# Side-chain changes in a minibinder against a SiaC family protein

The surface covered by the binder was a helical face on which leucines, isoleucines and aromatic rings lay among lysines and acidic side chains. It belonged to a SiaC family regulatory phosphoprotein domain-containing protein from the Bacteroidota/Chlorobiota group.

Target sequence: MIIKKTSGSPYVKLSAEECCFEIKGNSFSNIINEIYEKILTWIDEEMPKIDCAIDCIFKFNVSNSVTYKNILIMMTKFVKLKEQGQKINIIWYYNKDEEDSLAIGEDIEELFNLPVQFIEFE

Starting binder, 65 residues: QSEIDEMLKKVRGMPGRNADLAIDLLKDPKDNPDNEERKEIILEIIQKFIKRAEKKKEEKKKKKQ

A model of the two together, with the target as the first chain:
């Protein structure tokens, strides 16, 4: 599944065959609810079939509370998949110019006890 | 006394931005009343916020000793 980015919605690439999970860009427009529903459905239906280790990449420029809510829902699903034997790593890119960018990633690591790699970007 | 009302009391006492997010999350079951799985996920997330806040209070007590 590939979703092209817009000025207010992220690029998304989800592929069980390529062991790829990537969400990047801006995430604040009215359409992001529909995008995240598609992502959550893919996690439920396709991710349990994956046998490989998967690096789940999150790289947000501008985001909002709706995005953060959906991220927390995703992390809850990841914890359940990990309990079932899935090998899931979180790659969290953070922007030093955005005060909350790193803090959100740290919340994920602390709240869900998932392996998180932090990468600074500009 | 609904479970949501009890959680609202706990999250309103939490410091910082996590209280605001947790309150907003508790509105989600009202907006999605037929999705029991989503409700369960939301409540699980809220419990994680509450547990973290309780742990931080306990750590502050130990530092004051």
């Amino acid at each position: 599944m590939i979703i092209k980015k817009t000025s207010g919605s992220p690029y998304v690439k989800l592929s069980a065959e390529e062991c790829c999970f990537e969400i990047k860009g801006n995430s604040f427009s009215n359409i992001i609810n529909e995008i995240y529903e598609k992502i959550l459905t893919w996690i439920d239906e396709e991710m349990p079939k994956i046998d490989c280790a998967i690096d789940c990449i999150f790289k947000f420029n501008v985001s909002n509370s709706v995005t953060y809510k959906n991220i927390l829902i995703m992390m809850t699903k990841f914890v359940k998949l990990k309990e079932q034997g899935q090998k899931i790593n979180i790659i969290w890119y953070y922007n030093k110019d955005e005060e909350d960018s790193l803090a959100i990633g740290e919340d994920i690591e602390e709240l869900f006890n998932l392996p998180v790699q932090f990468i600074e970007f500009e | 006394q609904s479970e949501i009302d009890e959680m609202l009391k706990k999250v309103r006492g939490m410091p910082g931005r996590n209280a605001d997010l947790a309150i907003d999350l508790l509105k989600d079951p009202k907006d999605n009343p037929d999705n029991e799985e989503r409700k369960e996920i939301i409540l699980e997330i809220i419990q994680k916020f509450i547990k973290r806040a309780e742990k931080k209070k306990e750590e502050k007590k130990k530092k004051k000793q």

Every structure and binding outcome here came from computation, and none was measured. The binder began with its second and third helices against the target. Each variant was made from the best design so far, the incumbent, and compared with it.

## F49→L

Binder F49, in helix 3, rested against target L72 and L111. The predicted consequence of F49→L for complex formation was negligible, and the incumbent stayed. Leucine kept L111 but no longer reached L72, and binder R38 lost its salt bridge to target E37. The aromatic ring appeared dispensable here.

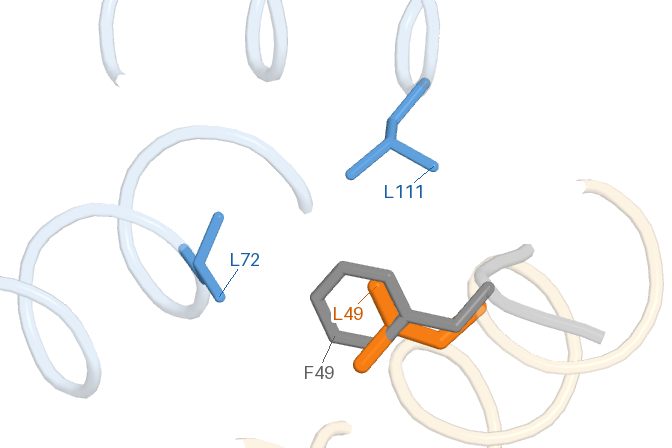
F49→L beside target L72 and L111, with the old side chain gray, the new one orange and target residues blue. Only one of the repeated predictions is pictured each time, with dashes for its possible hydrogen bonds; a bond that most other predictions lack is treated as absent in the text.

## K55→R

Binder K55, further along helix 3, had no lasting contact with the target. With K55→R, predicted affinity held steady, and the change was not kept. Arginine formed a salt bridge with target E110, but binder L21 left target L72 and binder R38 left target E37, possibly offsetting any benefit.

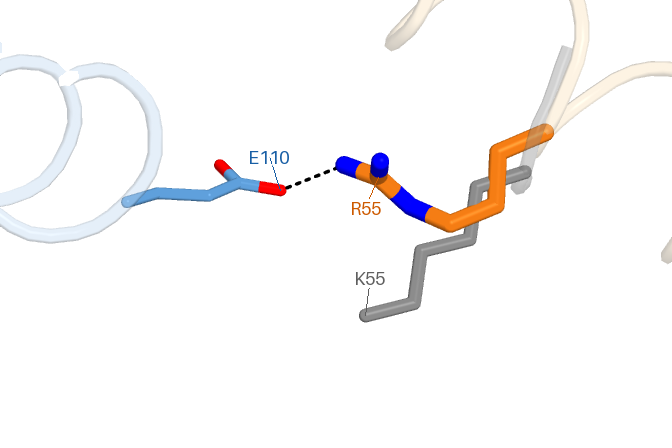
K55→R beside target E110.

## R17→K/R38→Y

Binder R17, in helix 2, paired with target D107. Binder R38, in helix 3, paired with target E37 but also sat near the like charge of target K69. The combination was predicted to reduce affinity and was dropped. The binder shifted, with K17 turning to target E98 and Y38 lying against target T76. The arginines may have helped fix its position, though their roles could not be separated.

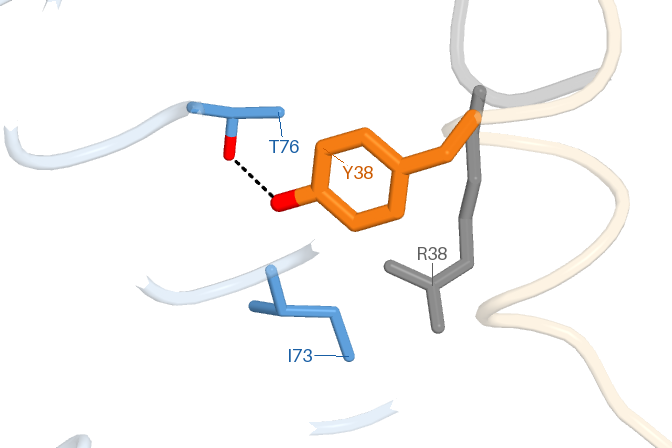
R38→Y with target I73 and T76, the old binder laid onto the new pose.

## M14→L/L25→M/R52→L/K56→R

Binder M14, in a loop, had no stable target contact, while L25 in helix 2 leaned on target K69. In helix 3, R52 paired with target D107 and E110 and lay against E110 and L111, and K56 grazed E110. In the prediction, this variant bound far more strongly and became the incumbent.

L14 stayed clear of the target and M25 kept K69. L52 lay against E110 and L111, while R56 took over the salt bridges to D107 and E110. Binder R17 also settled against target Y68 and I104, and binder N18 hydrogen-bonded to Y68. A plausible reading was a division of labour, with leucine covering nonpolar surface and arginine, one turn along, meeting the acids. No single change could be credited.

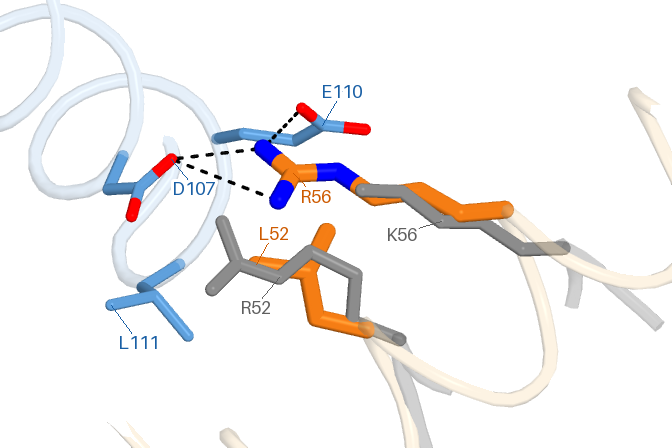
R52→L and K56→R with target D107, E110 and L111.

## E37→K

Binder E37, in helix 3, formed a salt bridge with target K77 while lying near the like charge of target D44. The E37→K form was predicted to perform worse than the incumbent and was discarded. Lysine paired with the target's own E37, but binder D31 lost target K69 and binder I42 lost target I73. Reversing a charge near K77 may have unsettled these neighbouring contacts.

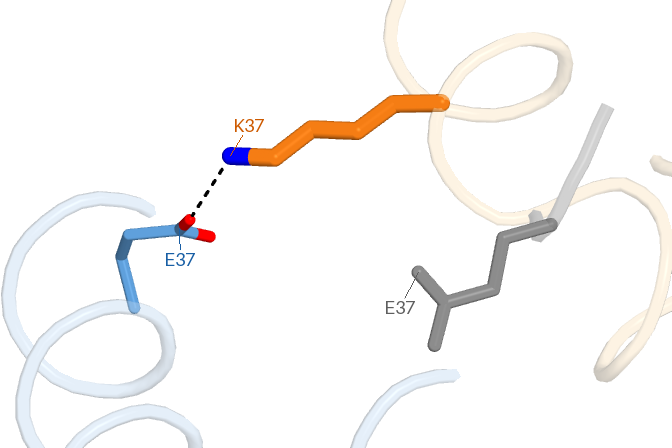
E37→K near target E37, the old binder laid onto the new pose.

## R17→K/E44→W

Binder R17 now lay along target Y68 and I104 and paired with D100 and D107. Binder E44, in helix 3, paired with target K80. The computed effect on complex formation was a large loss, so neither change was retained.

K17 held only D100, W44 lay against target T76 and F112, and binder N18 lost its hydrogen bond to target Y68. Lysine lacks arginine's broad, flat guanidinium group, which may explain its fewer partners, but the bulky tryptophan could also have contributed to the loss.

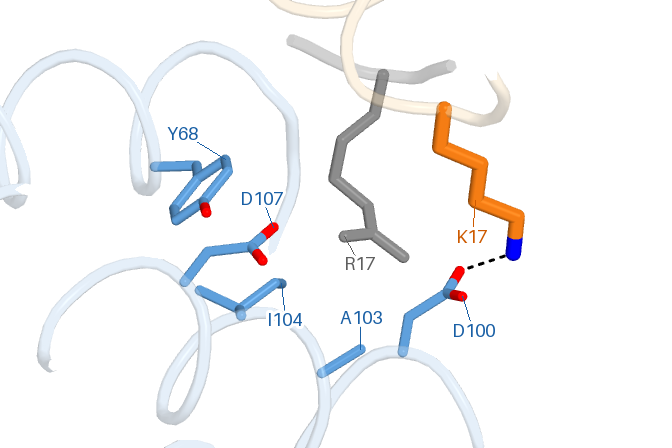
R17→K among target Y68, D100, A103, I104 and D107.

## F49→L in the L52/R56 background

Binder F49 still touched target L72 and L111. When this binder carried F49→L, its predicted affinity rose, and the variant became the incumbent.

Leucine now kept both partners. Binder L52 gained contact with target D107 and binder K55 with target E110, although binder E37 lost its bridge to target K77. The smaller side chain may have let the remodelled helix sit closer. Since the same change had been neutral earlier, its value evidently depended on the surrounding sequence.

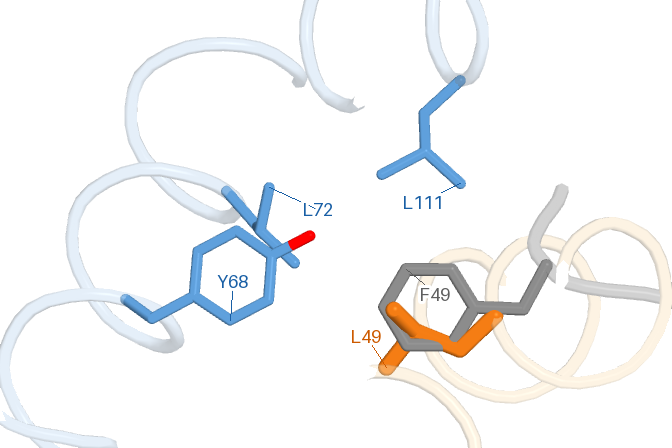
F49→L with target Y68, L72 and L111.

## Q1→S/N35→P

Neither binder Q1, at the N-terminus, nor N35, in the loop before helix 3, engaged the target consistently. The pair was predicted to enhance affinity and was carried forward.

The new residues made no lasting contacts either. However, binder N32 now touched and hydrogen-bonded to target N33, and binder D34 replaced D31 as the salt-bridge partner of target K69. Proline restricts the backbone and may have shaped the loop favorably, though it was never tested without S1.

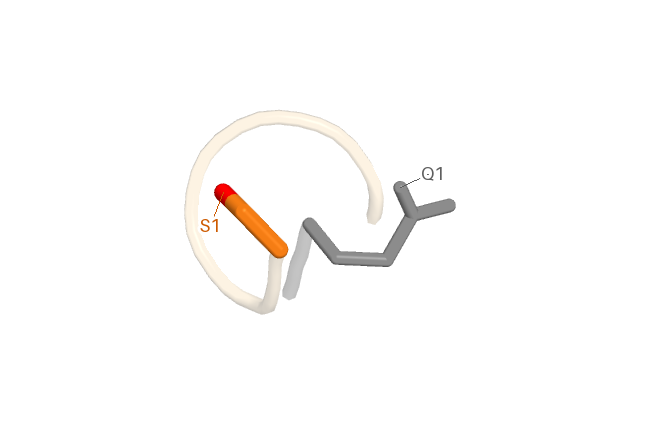
Q1→S, with no target residue close enough to be drawn.

## M25→L/P29→V/K51→V/L52→F

Binder M25 leaned on target K69, which loop residue P29 only brushed. In helix 3, K51 had no regular partner, and L52 lay against target D107, E110 and L111. The variant was modelled as binding far less strongly than the incumbent and was set aside.

L25 and F52 kept the same partners, and neither valine engaged the target. Binder R17 lost target Y68, and binder N32 lost target N33. The larger ring or the loss of a loop proline might have disturbed the fit.

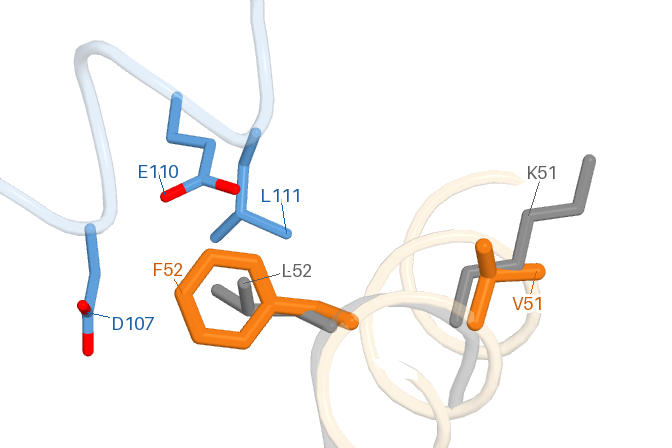
L52→F and K51→V near target D107, E110 and L111.

## P29→M/L52→I

Binder P29 skimmed target K69, and L52 covered target D107, E110 and L111. This form was predicted to fare worse against the target, leaving the incumbent in place. Isoleucine kept those partners, while M29 found none. Binder N32 parted from target N33, and binder D28 replaced D34 at K69. Either a looser loop or isoleucine's branching near the helix backbone could have been responsible.

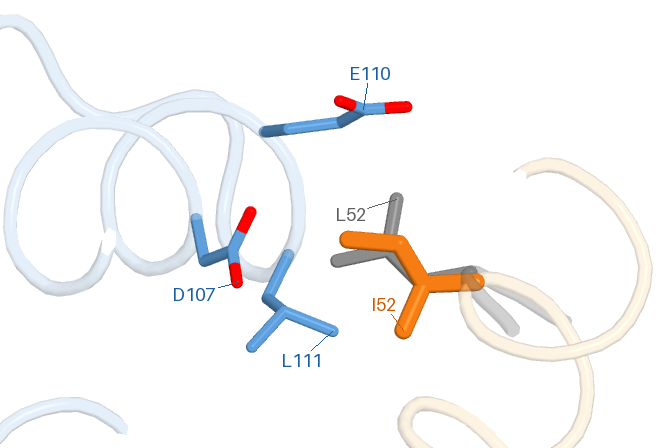
L52→I with target D107, E110 and L111.

## L21→V/D28→E

Binder L21, in helix 2, sat against target Y68 and K69, while loop residue D28 had no persistent contact. The predicted result for complex formation was a large loss, and the pair was rejected.

V21 touched Y68, K69 and also L72, and E28 remained unengaged. In helix 3, however, binder I42 lost target I73, L49 lost target L72, and K48 lost its hydrogen bond to the backbone of target L111. The shorter valine may have altered how both helices sat, although E28 could not be excluded.

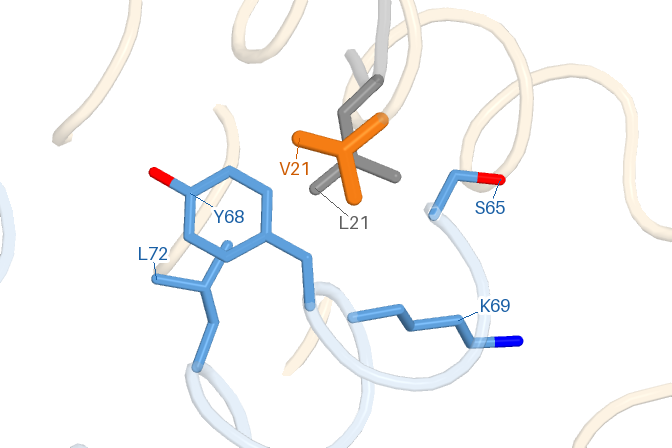
L21→V among target S65, Y68, K69 and L72.

## D5→E/K55→R

Binder D5, in helix 1, did not engage the target, while K55 now lay against target E110 and paired with its charge. With both changes, expected affinity stayed level, and the incumbent remained. E5 found no partner and R55 reproduced lysine's contacts, suggesting that either positive side chain suited E110.

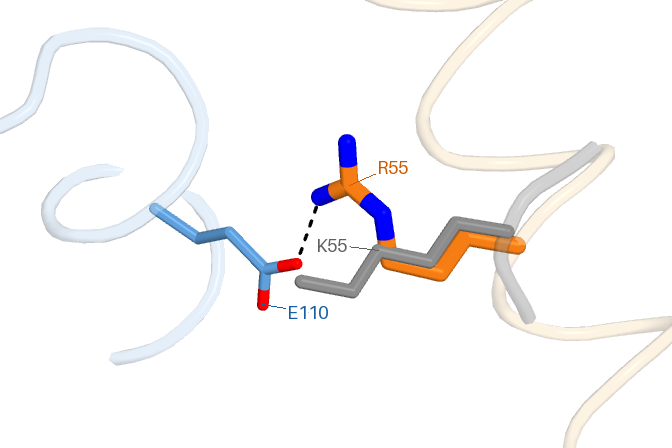
K55→R next to target E110.

## R38→W/I41→A

Binder R38 paired with target E37 and lay against I73, and binder I41, a turn further along helix 3, touched target T76. The combination was predicted to reduce affinity sharply and was not kept.

W38 found no stable partner, and A41 scarcely reached T76. Binder N32 and D34 also lost target N33 and K69. Tryptophan could not replace the charge pair and alanine offered little surface, so both probably cost something, in unknown proportions.

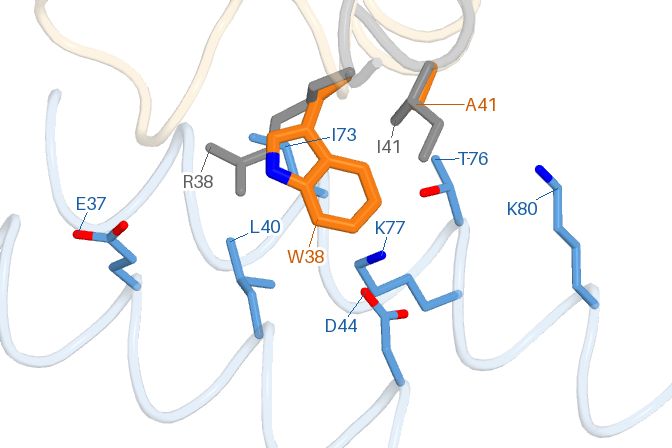
R38→W and I41→A facing target residues including E37, I73 and T76.

## G13→K/D34→L/L52→M/K55→R

Binder loop residue G13 had no regular target partner, whereas D34 paired with target K69. L52 covered target D107, E110 and L111, and K55 met E110. This variant appeared in the prediction to bind far more weakly, and it was discarded.

K13 and L34 were unengaged, M52 kept leucine's partners, and R55 retained the salt bridge. Binder N32 lost target N33, and binder I42 lost target I73. Removing the acid facing K69 was a plausible cause, but the other changes confounded it.

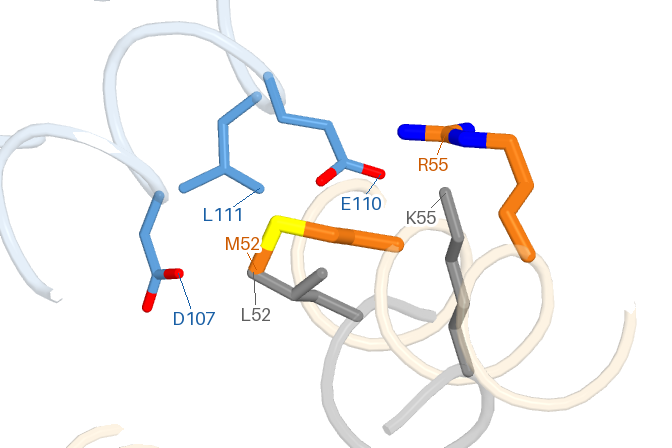
L52→M and K55→R with target D107, E110 and L111.

## K30→R

Binder K30, in the loop between helices 2 and 3, made no sustained target contact. The K30→R form was computed to perform far worse than the incumbent, which stayed.

Arginine made no such contact either. Binder N32 lost target N33, and D31 replaced D34 as the binder's partner for target K69. This pointed to a sensitive loop, though the contacts did not explain why so mild a change had such an effect.

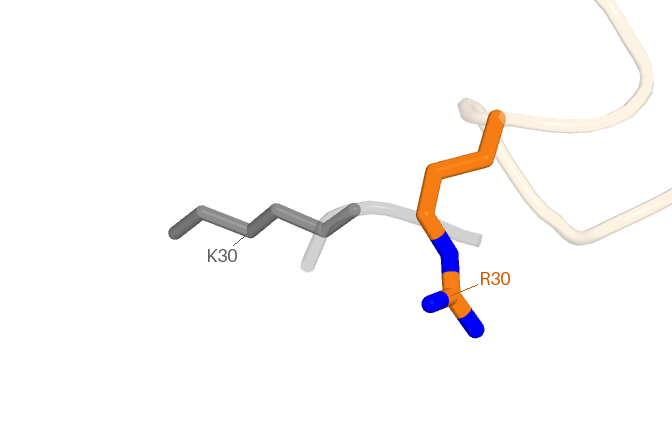
K30→R, the old binder laid onto the new pose, with no target residue close enough to be drawn.

## K48→D

Binder K48, in helix 3, lay against target L111 and F112 and hydrogen-bonded to the L111 backbone. Predicted complex formation suffered a large loss with K48→D, and the change was rejected.

The variant could not be placed reliably on the target, so its contacts were unknown. Aspartate lacks both lysine's long nonpolar stem and its hydrogen-bond-donating tip, and probably could fill neither role.

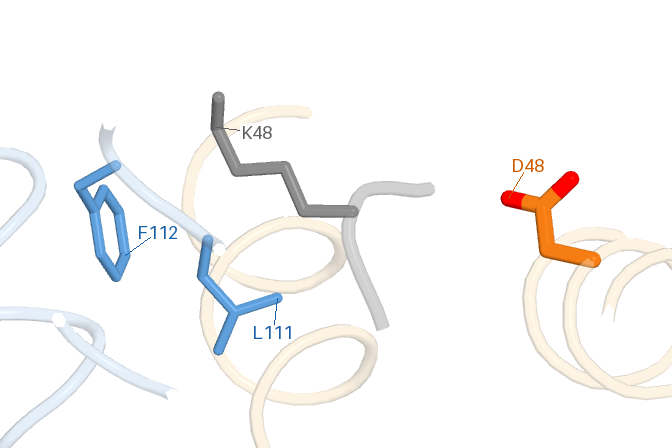
K48→D beside target L111 and F112, the variant laid onto the earlier design's pose.

## E44→D

Binder E44 made only glancing contact with target T76 and K80. With E44→D, predicted affinity fell steeply, and glutamate was retained.

Aspartate had no lasting contact, and binder N32 and D34 again lost target N33 and K69. Its shorter reach and poorer helix-forming tendency may have mattered, but the faint original contacts hardly accounted for the size of the drop.

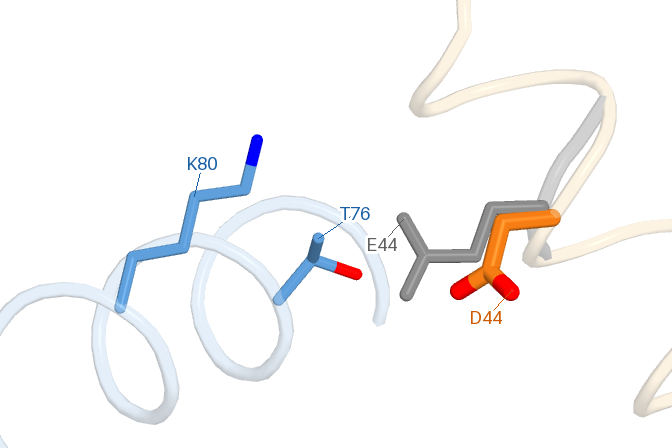
E44→D near target T76 and K80.

## R38→L/L52→E/K55→F/R56→V

Binder R38 met target E37 and I73, and L52 covered target D107, E110 and L111. K55 paired with E110, and R56 with both D107 and E110. The set was predicted to be strongly affinity-reducing and was dropped.

No trustworthy arrangement of the complex emerged. The changes removed positive partners of the target's acids and put a negative charge beside D107 and E110, so lost charge complementarity was the likely collective cause.

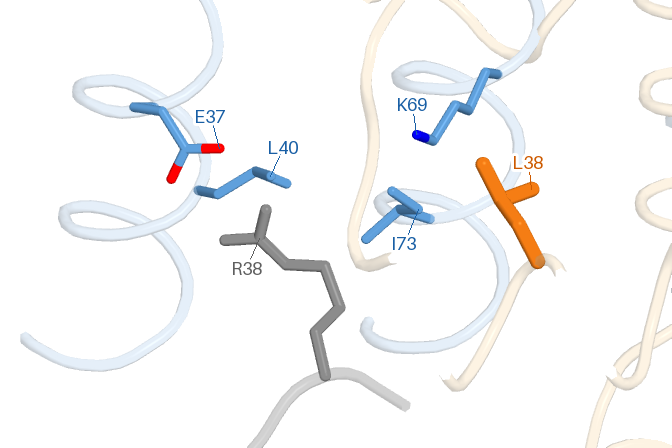
R38→L with target E37, L40, K69 and I73, the variant laid onto the earlier design's pose.

## K55→R in the S1/P35 background

Binder K55 rested on target E110 and formed a salt bridge with it. The K55→R variant was predicted to bind about as strongly as the incumbent, so lysine stayed. Arginine made the same contacts, consistent with its earlier neutral showings.

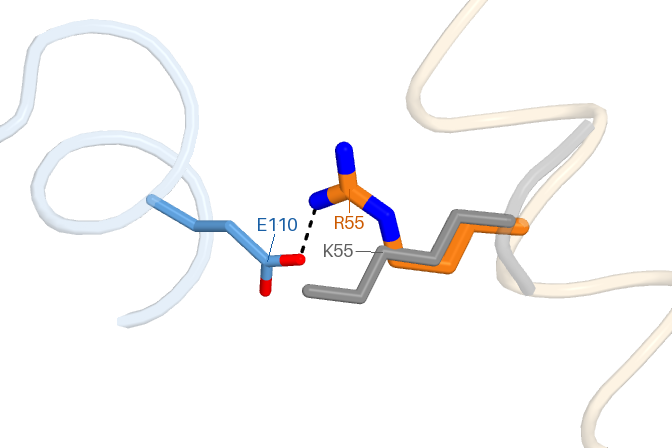
K55→R alongside target E110.

## The resulting design and the target's preferences

The best design carried Q1→S/M14→L/L25→M/N35→P/F49→L/R52→L/K56→R. It was predicted to bind far better than the start, with a confidently modelled interface.

Final binder sequence: SSEIDEMLKKVRGLPGRNADLAIDMLKDPKDNPDPEERKEIILEIIQKLIKLAEKRKEEKKKKKQ

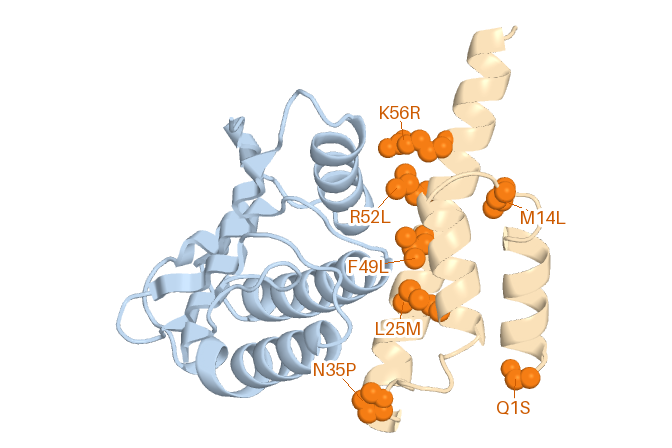
The whole final complex, target pale blue and binder pale orange, with side chains that differ from the start as orange spheres.

The predictions favored an aliphatic strip on binder helix 3, with I41, I42, I45, L49 and L52 covering target L72, I73, T76 and L111. On helix 2, L21 and M25 covered target Y68 and K69. Leucine matched or beat phenylalanine at binder position 49, and variants replacing L52 all fared worse, though each carried other changes.

Around that strip, they favored long positive side chains: binder R17 at target D100 and D107, R38 at target E37, K48 at target L111 and F112, and R56 at target D107 and E110. Either lysine or arginine served at binder position 55. The preferred loop presented binder N32 to target N33 and binder D34 to target K69.

The clearest things to avoid, each predicted to be harmful as a single change, were aspartate at binder position 48 or 44, lysine at 37 and arginine at 30. Combinations that shrank L21 or I41, or replaced R17 or R38, were also disfavored. Above all, the predictions favored keeping the nonpolar strip, its flanking charges and the loop's shape together, since a new local contact often failed to make up for losses elsewhere.